The target is nucleotide reductase subunit C from Muldoonvirus, possibly just one domain of it, and the binder is a nanobody.

Target sequence: MKQLADVLKLIADEFYENGKEPGESWDLVDEDDWTDEGKYQYRSDVYFIPEHDVHVCVSSSRSGSHWSDWYYGDYYFSIVAPQTKTVTVTSYPSLEGDWNEAIINGD

Starting nanobody: EVQLVESGGGLVQAGESLRLSCAASGSKFGFPEMGWYRQPPGKQREGVAAITSRGTTYYAESVKGRFAISKANAKNTVYLQMNSLRPEDTAVYYCKVESFSNSYWGQGTQVTVSS

Predicted starting complex, target first:
Amino acid sequence: MKQLADVLKLIADEFYENGKEPGESWDLVDEDDWTDEGKYQYRSDVYFIPEHDVHVCVSSSRSGSHWSDWYYGDYYFSIVAPQTKTVTVTSYPSLEGDWNEAIINGD
Amino acid sequence: EVQLVESGGGLVQAGESLRLSCAASGSKFGFPEMGWYRQPPGKQREGVAAITSRGTTYYAESVKGRFAISKANAKNTVYLQMNSLRPEDTAVYYCKVESFSNSYWGQGTQVTVSS
Repeated sequence: MKQLADVLKLIADEFYENGKEPGESWDLVDEDDWTDEGKYQYRSDVYFIPEHDVHVCVSSSRSGSHWSDWYYGDYYFSIVAPQTKTVTVTSYPSLEGDWNEAIINGD
Repeated sequence: EVQLVESGGGLVQAGESLRLSCAASGSKFGFPEMGWYRQPPGKQREGVAAITSRGTTYYAESVKGRFAISKANAKNTVYLQMNSLRPEDTAVYYCKVESFSNSYWGQGTQVTVSS
């Protein structure tokens, strides 16, 4: 069990054996959201799995609506790795305050 | 072993308010979506409101402006504040929660609104 493909199979097997749920030892490190409301929705969640020392992305789909039943589709598993980057944020506050009044009771 | 405990139903007069609660347990990663459905007498079950783990809310058109869904993430608990109740809101109200792959239903709580 030394190649990534073998590790992915073990991960997928555990997921399906756990009733299509993440394993009990998995750590959710990046929780997605379902895509915009529609008939077909998608998400990808990232877990760290200490037993294998890997991050796995679980990609899933569902169909239906908030008003009917959801039907959960196929799952895809891929080994992923974290990357970090630094970003600079620039803002432009007023030097003397504002002369425009905000609408307090907006529409 | 997902478990749902619903409370807060009852009999009220038209124009009054009720607040339903549903406490969910048994999922390590919480519930990405929680919501309320209702089944009026002699009718099919219909969706009422839903809230996602990120706080996005959805409402059936018939309850917009009168009902408000909210959640307490630390308790895995969803609430439905029902204001300005009408006789047509009479139904059994069901909590429904979504794990990442499965749906779970509560036992239901009766709400009866009399004239």

Numbering runs sequentially along each chain, with no antibody scheme. The site spans strands and loops of the target, mixing acidic residues (Glu21, Glu31, Asp33), aromatics (Tyr47, Trp67, Tyr72, Tyr75) and the basic Arg43 and Arg62.

Every structure and effect reported here is computed, not measured. Each variant edits the baseline, meaning the best nanobody so far, and is compared with it.

## Variant 1

Q: What does p.Pro32Trp + p.Tyr59Asp + p.Phe100Gly + p.Asn102His do to the starting design?

A: The modelled interaction gets stronger, and all four edits enter the baseline. In CDR1, Pro32 only grazes target Arg43, whereas Trp32 lies against target Trp34, Arg43 and Ser60. In CDR3, Gly100 gives up the phenylalanine's contact with target Arg43 and Asp45, and His102 loses hydrogen bonds to target Gly19 and Glu21. Position 59 in CDR2 stays peripheral. The broad tryptophan ring may take over near Arg43, but no edit is isolated.

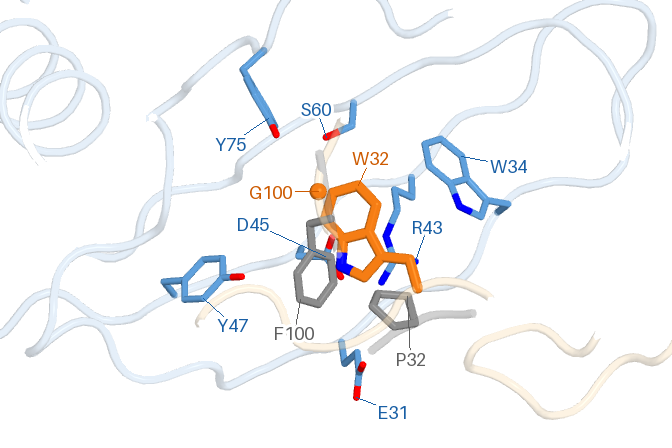
p.Phe100Gly and p.Pro32Trp near target Trp34, Arg43, Asp45 and Ser60, with old side chains gray, new ones orange and target residues blue. Only one of the repeated predictions is pictured each time, with dashes for its possible hydrogen bonds; some don't hold up in repeat predictions, and the text doesn't count them.

## Variant 2

Q: What happens with p.Ser101Gly in CDR3?

A: Predicted affinity is higher, so the edit is kept. Ser101 rests against target Tyr72 and Tyr75 and hydrogen-bonds to the latter, while glycine hardly reaches either. Elsewhere, binder Trp32 gains contact with target Tyr72, Ser53 a backbone hydrogen bond to target Asp33, and Arg54 a salt bridge to target Asp30. A smaller, more flexible residue may let the other loops settle.

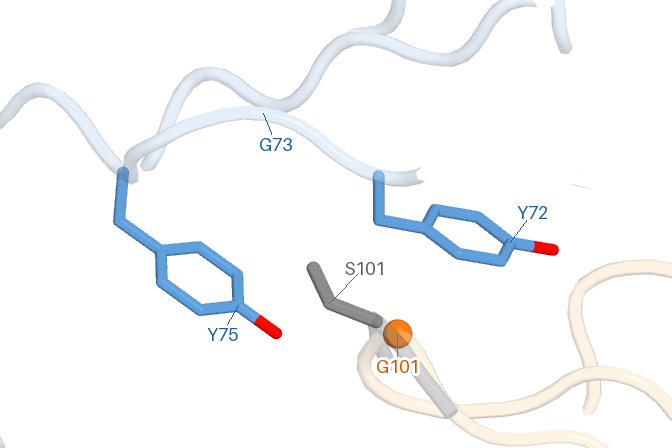
p.Ser101Gly beside target Tyr72, Gly73 and Tyr75.

## Variant 3

Q: How does p.Gly30Ser in CDR1 fare?

A: It is predicted to impair binding and is set aside. Either residue only brushes target Glu31. Despite new contacts elsewhere, binder Lys28 loses touch with target Pro22, and Phe29 with target Phe15 and Glu21, suggesting that serine shifts this loop unfavorably in this baseline.

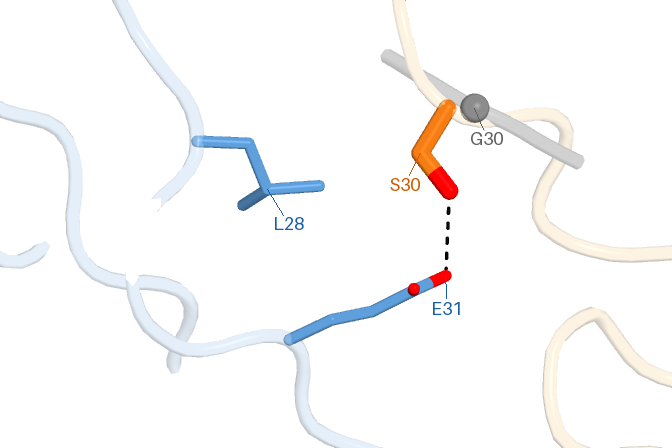
p.Gly30Ser near target Leu28 and Glu31.

## Variant 4

Q: What follows from p.Glu33Tyr + p.Arg54Tyr + p.Thr56Gly + p.Asp59Glu?

A: The combination is predicted to be severely damaging, and the baseline stands. No reliable binding arrangement emerges, so only the old contacts can be read. Glu33 in CDR1 forms a salt bridge with target Arg62 and a hydrogen bond with His66, and Arg54 in CDR2 pairs with target Asp30. Tyrosines cannot preserve either charge pair, a plausible cost. Positions 56 and 59 have little contact to lose.

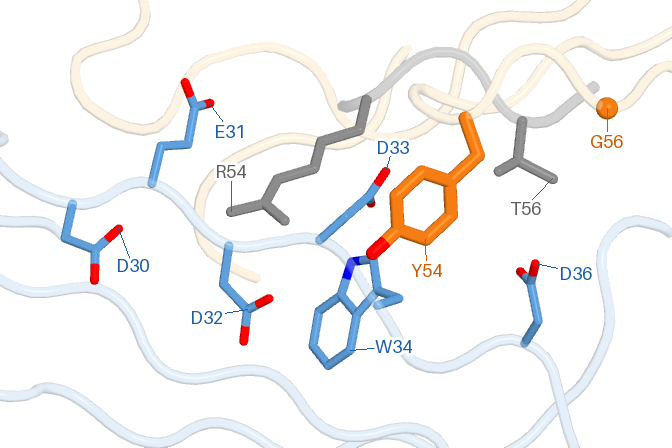
p.Arg54Tyr and p.Thr56Gly near target Asp30, Glu31, Asp32 and Asp33.

## Variant 5

Q: What is the effect of p.Lys28Met in CDR1?

A: Predicted affinity is far lower, and lysine stays. Methionine keeps the contact with target Pro22 and adds one with Glu24, so the contacts do not explain the drop. The positive charge may matter beside this acidic stretch of the target.

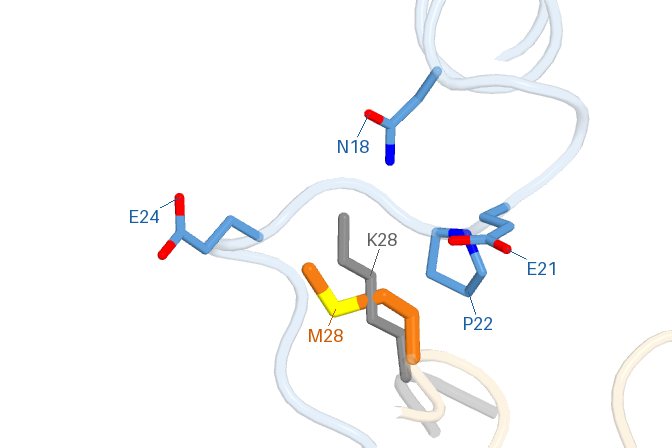
p.Lys28Met near target Glu21, Pro22 and Glu24.

## Variant 6

Q: What does p.Ser99Arg in CDR3 change?

A: It is predicted to stabilize the complex and joins the baseline. Ser99 has no lasting partner, but the long, positive arginine reaches target Glu21 for a salt bridge and Tyr47 for a hydrogen bond, which probably accounts for the gain. CDR1 also shifts, with binder Lys28 trading its contact with target Pro22 for hydrogen bonds to the backbone of Glu24 and Trp26.

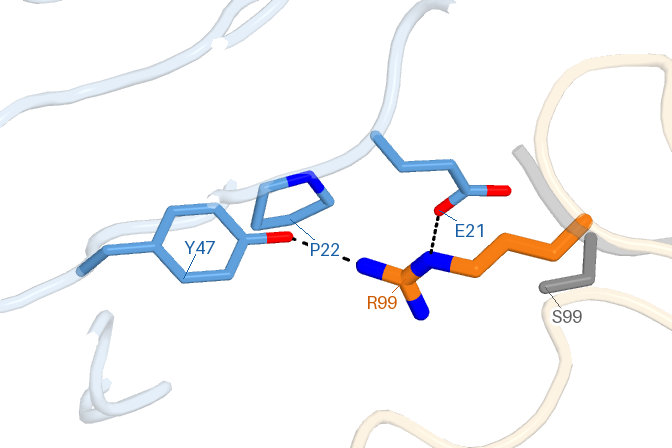
p.Ser99Arg with target Glu21, Pro22 and Tyr47.

## Variant 7

Q: How does p.Gly100Tyr in CDR3 compare?

A: The modelled interaction gets much weaker, so glycine remains. Where Gly100 just skims target Tyr72 and Tyr75, tyrosine presses against target Phe15, Pro22, Val58 and Tyr75 and hydrogen-bonds to Tyr47 and Tyr75. However, binder Arg99 loses its own bond to target Tyr47, and Glu33 its bond to target Trp70. The bulky ring may gain its contacts by displacing more useful ones.

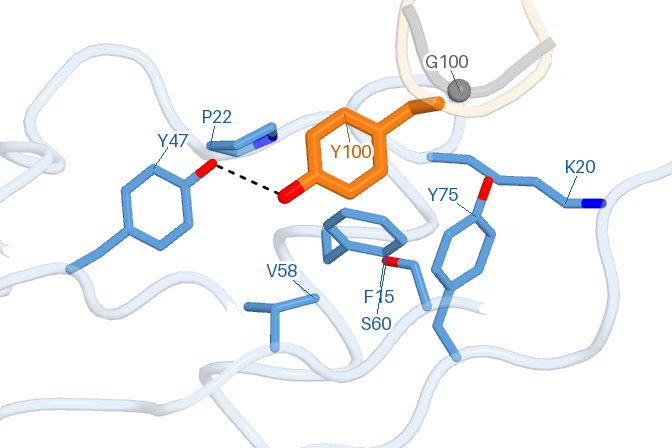
p.Gly100Tyr among target Phe15, Pro22, Tyr47, Val58 and Tyr75.

## Variant 8

Q: What comes of p.Ser53Ala + p.Tyr58Glu + p.Arg99Gln + p.Gly101Leu?

A: The set is predicted to impair binding severely and is dropped. The nanobody cannot be placed with any certainty. In CDR2, alanine lacks the hydroxyl that Ser53 offers target Arg43, and glutamate replaces a ring lying against target Glu37, His66 and Trp67, risking charge repulsion. In CDR3, glutamine cannot form a salt bridge with target Glu21, and leucine adds bulk near target Tyr72. Any of these could contribute.

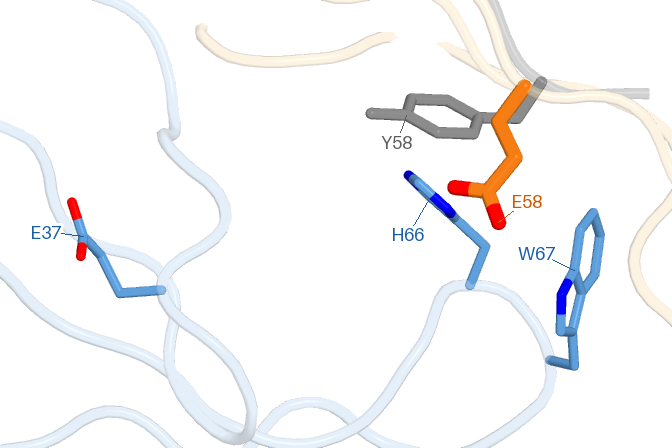
p.Tyr58Glu near target Glu37, His66 and Trp67.

## Variant 9

Q: What about p.Trp32Tyr + p.Glu33Arg + p.Asp59Tyr + p.Gly101Pro?

A: Predicted affinity falls sharply, leaving the baseline unchanged. The modelled complex is too uncertain to show new contacts. Arginine at binder position 33 replaces the acidic partner of target Arg62 with a like charge, a likely problem. Tyrosine also shrinks the ring that meets target Trp34 and Arg43, proline stiffens CDR3, and position 59 reverts to its starting residue.

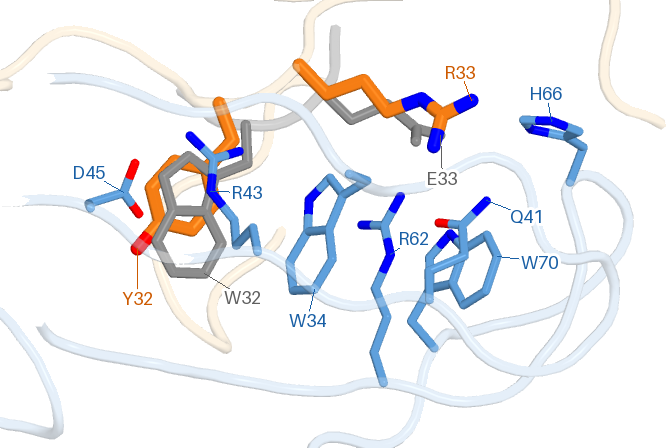
p.Trp32Tyr and p.Glu33Arg near target Trp34, Arg43, Arg62 and His66.

## Variant 10

Q: What results from p.Tyr58Trp in CDR2?

A: It is predicted to destabilize the complex and is not kept. Tryptophan still meets target His66 and Trp67, but no longer Glu37. Binder Glu33 loses its hydrogen bond to target Trp70 and its close fit against His66, while binder Ser53 and Thr56 rearrange their hydrogen bonds. The larger ring may nudge its neighbors out of place.

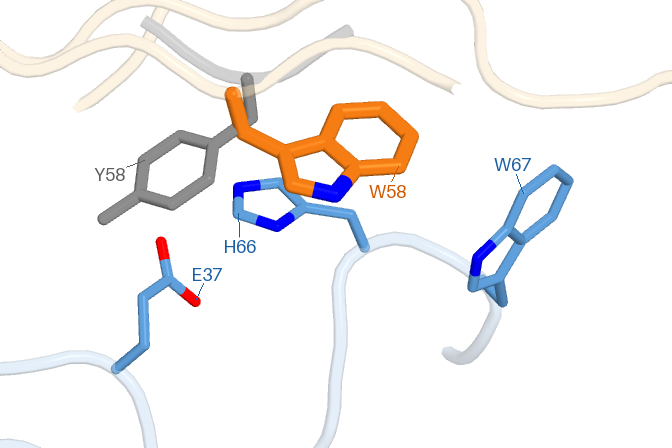
p.Tyr58Trp beside target Glu37, His66 and Trp67.

## Variant 11

Q: How does p.Gly30Ser + p.Arg54Tyr + p.Thr56Gln + p.Tyr58His fare?

A: The combination is predicted to be advantageous and becomes the baseline. In CDR2, the compact, polar His58 stays against target His66 and Trp67 and adds a hydrogen bond to His66. Tyr54 preserves the arginine's hydrogen bonds with target Glu31 and Asp33 while also leaning against Glu31. Ser30 and Gln56 remain marginal. The credit cannot be divided, and Ser30, unfavorable alone in variant 3, may simply be carried along.

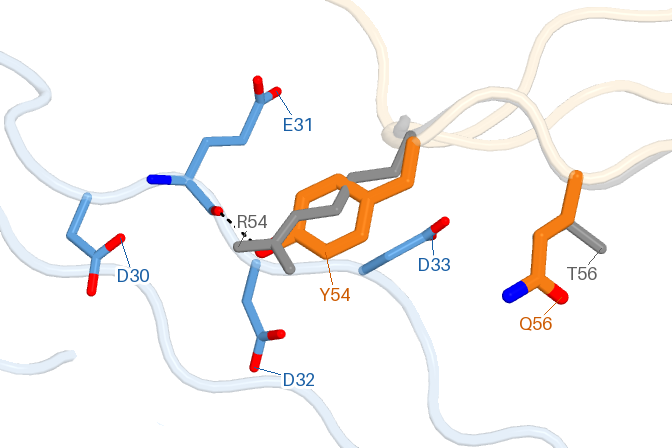
p.Arg54Tyr and p.Thr56Gln near target Asp30, Glu31, Asp32 and Asp33.

## Variant 12

Q: What does p.Trp32Thr + p.Glu33Thr + p.Ser53Leu + p.His58Met do?

A: It is predicted to destabilize the complex greatly and is discarded. No dependable model of the complex results. The threonines remove the broad ring against target Trp34 and Arg43 and the charge paired with target Arg62. Leucine and methionine replace side chains that hydrogen-bond to target Arg43 and His66, respectively. The losses may well add up.

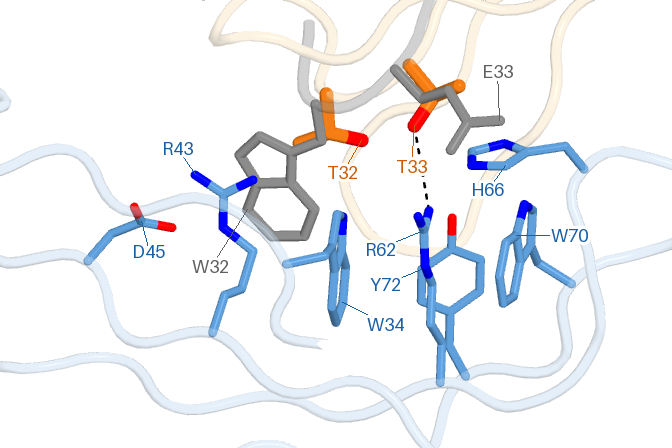
p.Trp32Thr and p.Glu33Thr near target Trp34, Arg43, Arg62 and His66.

## Variant 13

Q: What happens with p.Tyr54Phe + p.His58Gly + p.Arg99Phe + p.Gly101Gln?

A: The modelled interaction weakens greatly, and the baseline holds. Phe54 loses the hydrogen bond to the backbone of target Glu31, and Gly58 abandons target His66. Phe99 lies against target Glu21 and Pro22 but cannot hydrogen-bond to Tyr47. Gln101 gains contacts with target Tyr72, Gly73 and Tyr75, yet binder Trp32 and Glu98 no longer rest against Tyr72. Lost polar bonds and crowding are both possible causes.

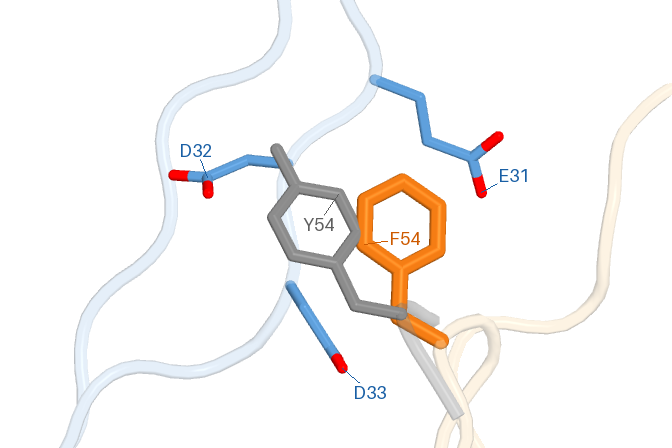
p.Tyr54Phe beside target Glu31, Asp32 and Asp33.

## Variant 14

Q: What is the outcome of p.Gly55Lys in CDR2?

A: Predicted affinity is lower, so glycine is retained. Like glycine, lysine only grazes target Asp33, forming no salt bridge, while binder Gln56 gains hydrogen bonds to target Asp33 and Trp34. These contacts leave the decline unexplained, though the loop may need glycine's backbone freedom.

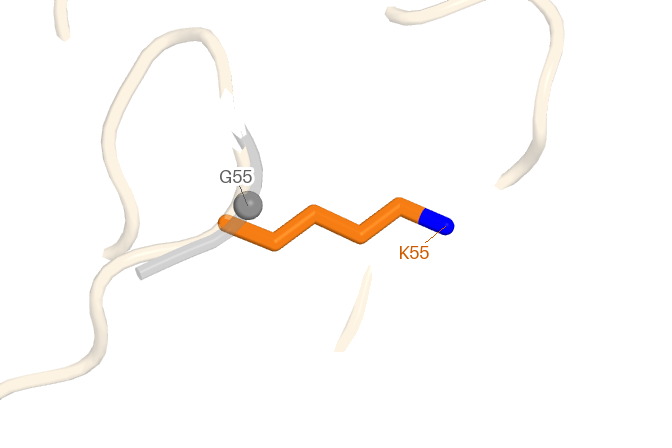
p.Gly55Lys, with no target residue close enough to be drawn.

## Variant 15

Q: How does p.Trp32Tyr + p.Tyr54Gly + p.His58Tyr + p.Gly101Ala compare?

A: It is predicted to be highly damaging and is not adopted. Tyr32 no longer reaches target Ser60, Gly54 keeps only a backbone hydrogen bond to target Asp33, and Tyr58 lacks the histidine's bond to target His66. Ala101 gains contact with target Tyr72, but binder Glu98 loses its salt bridge to target Arg62. The interface appears to thin in several places at once.

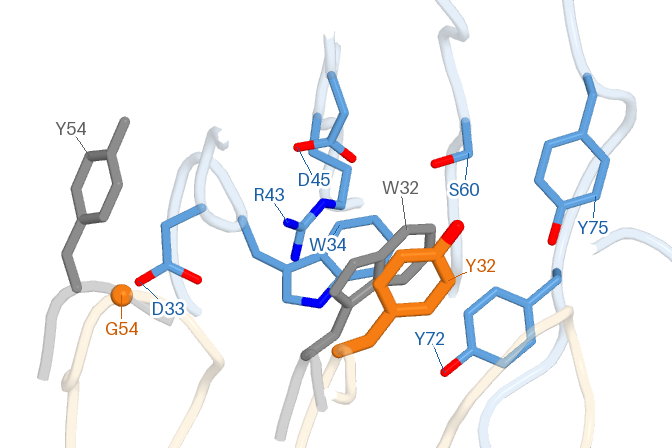
p.Trp32Tyr and p.Tyr54Gly near target Asp33, Trp34, Arg43, Ser60 and Tyr72.

## Variant 16

Q: What follows from p.Ser30Asp + p.Ser53Arg + p.Asp59Glu + p.Gly100Thr?

A: Predicted affinity is much lower, and none of the edits is kept. Arg53 forms a salt bridge with target Glu31 but surrenders the serine's hydrogen bonds to target Asp33 and Arg43. Thr100 adds contact with target Phe15, Glu21 and Pro22, while Asp30 and Glu59 touch little or nothing. Binder Thr52 loses its bond to target Asp33, and Trp32 its contact with target Ser60, so added bulk may be disturbing the fit.

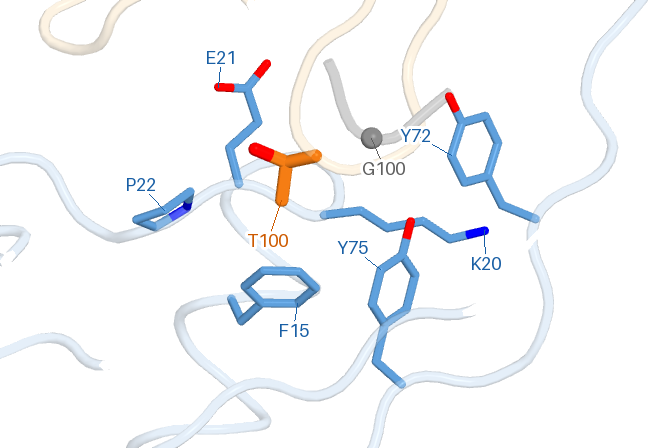
p.Gly100Thr near target Phe15, Glu21, Pro22 and Tyr75.

## The overall picture

The best design is variant 11, which carries the edits of variants 1, 2 and 6 and has far higher predicted affinity than the start, with a confidently modelled interface.

Final nanobody: EVQLVESGGGLVQAGESLRLSCAASGSKFSFWEMGWYRQPPGKQREGVAAITSYGQTHDAESVKGRFAISKANAKNTVYLQMNSLRPEDTAVYYCKVERGGHSYWGQGTQVTVSS

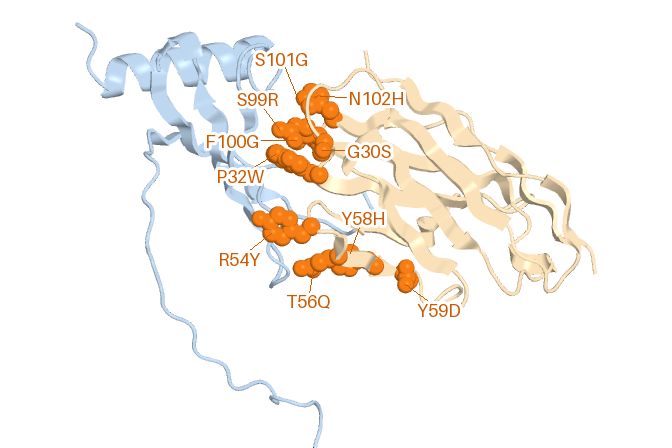
The whole final complex, with the target pale blue, the binder pale orange and side chains that differ from the start as orange spheres.

Q: What does this target want from a binder?

A: In CDR1, the predictions favor a positive Lys28 near target Glu24 and Asp27, beside Phe29, which rests against target Pro22, Leu28 and Tyr47. They also favor a large aromatic at binder position 32, against target Trp34 and Arg43, and an acidic Glu33, which shares target Arg62 with binder Glu98.

In CDR2, the favored pattern is a small, polar Ser53 and an aromatic Tyr54 along target Glu31 to Asp33, a flexible Gly55, and a modest ring such as His58 against target His66 and Trp67. In CDR3, it is a long, hydrogen-bonding Arg99 reaching target Tyr47, followed by glycines at 100 and 101. Support is firmest at binder positions 28, 55 and 99 to 101, where single edits test the choice, while the preferences at 32, 33, 53 and 54 rest on combined edits.

The predictions disfavor removing the charge at binder position 28, and probably at 33, adding bulk at 55, 100 or 101, and enlarging the ring at 58. Extra contacts alone are a poor guide here, since a side chain that gains them can cost its neighbors theirs.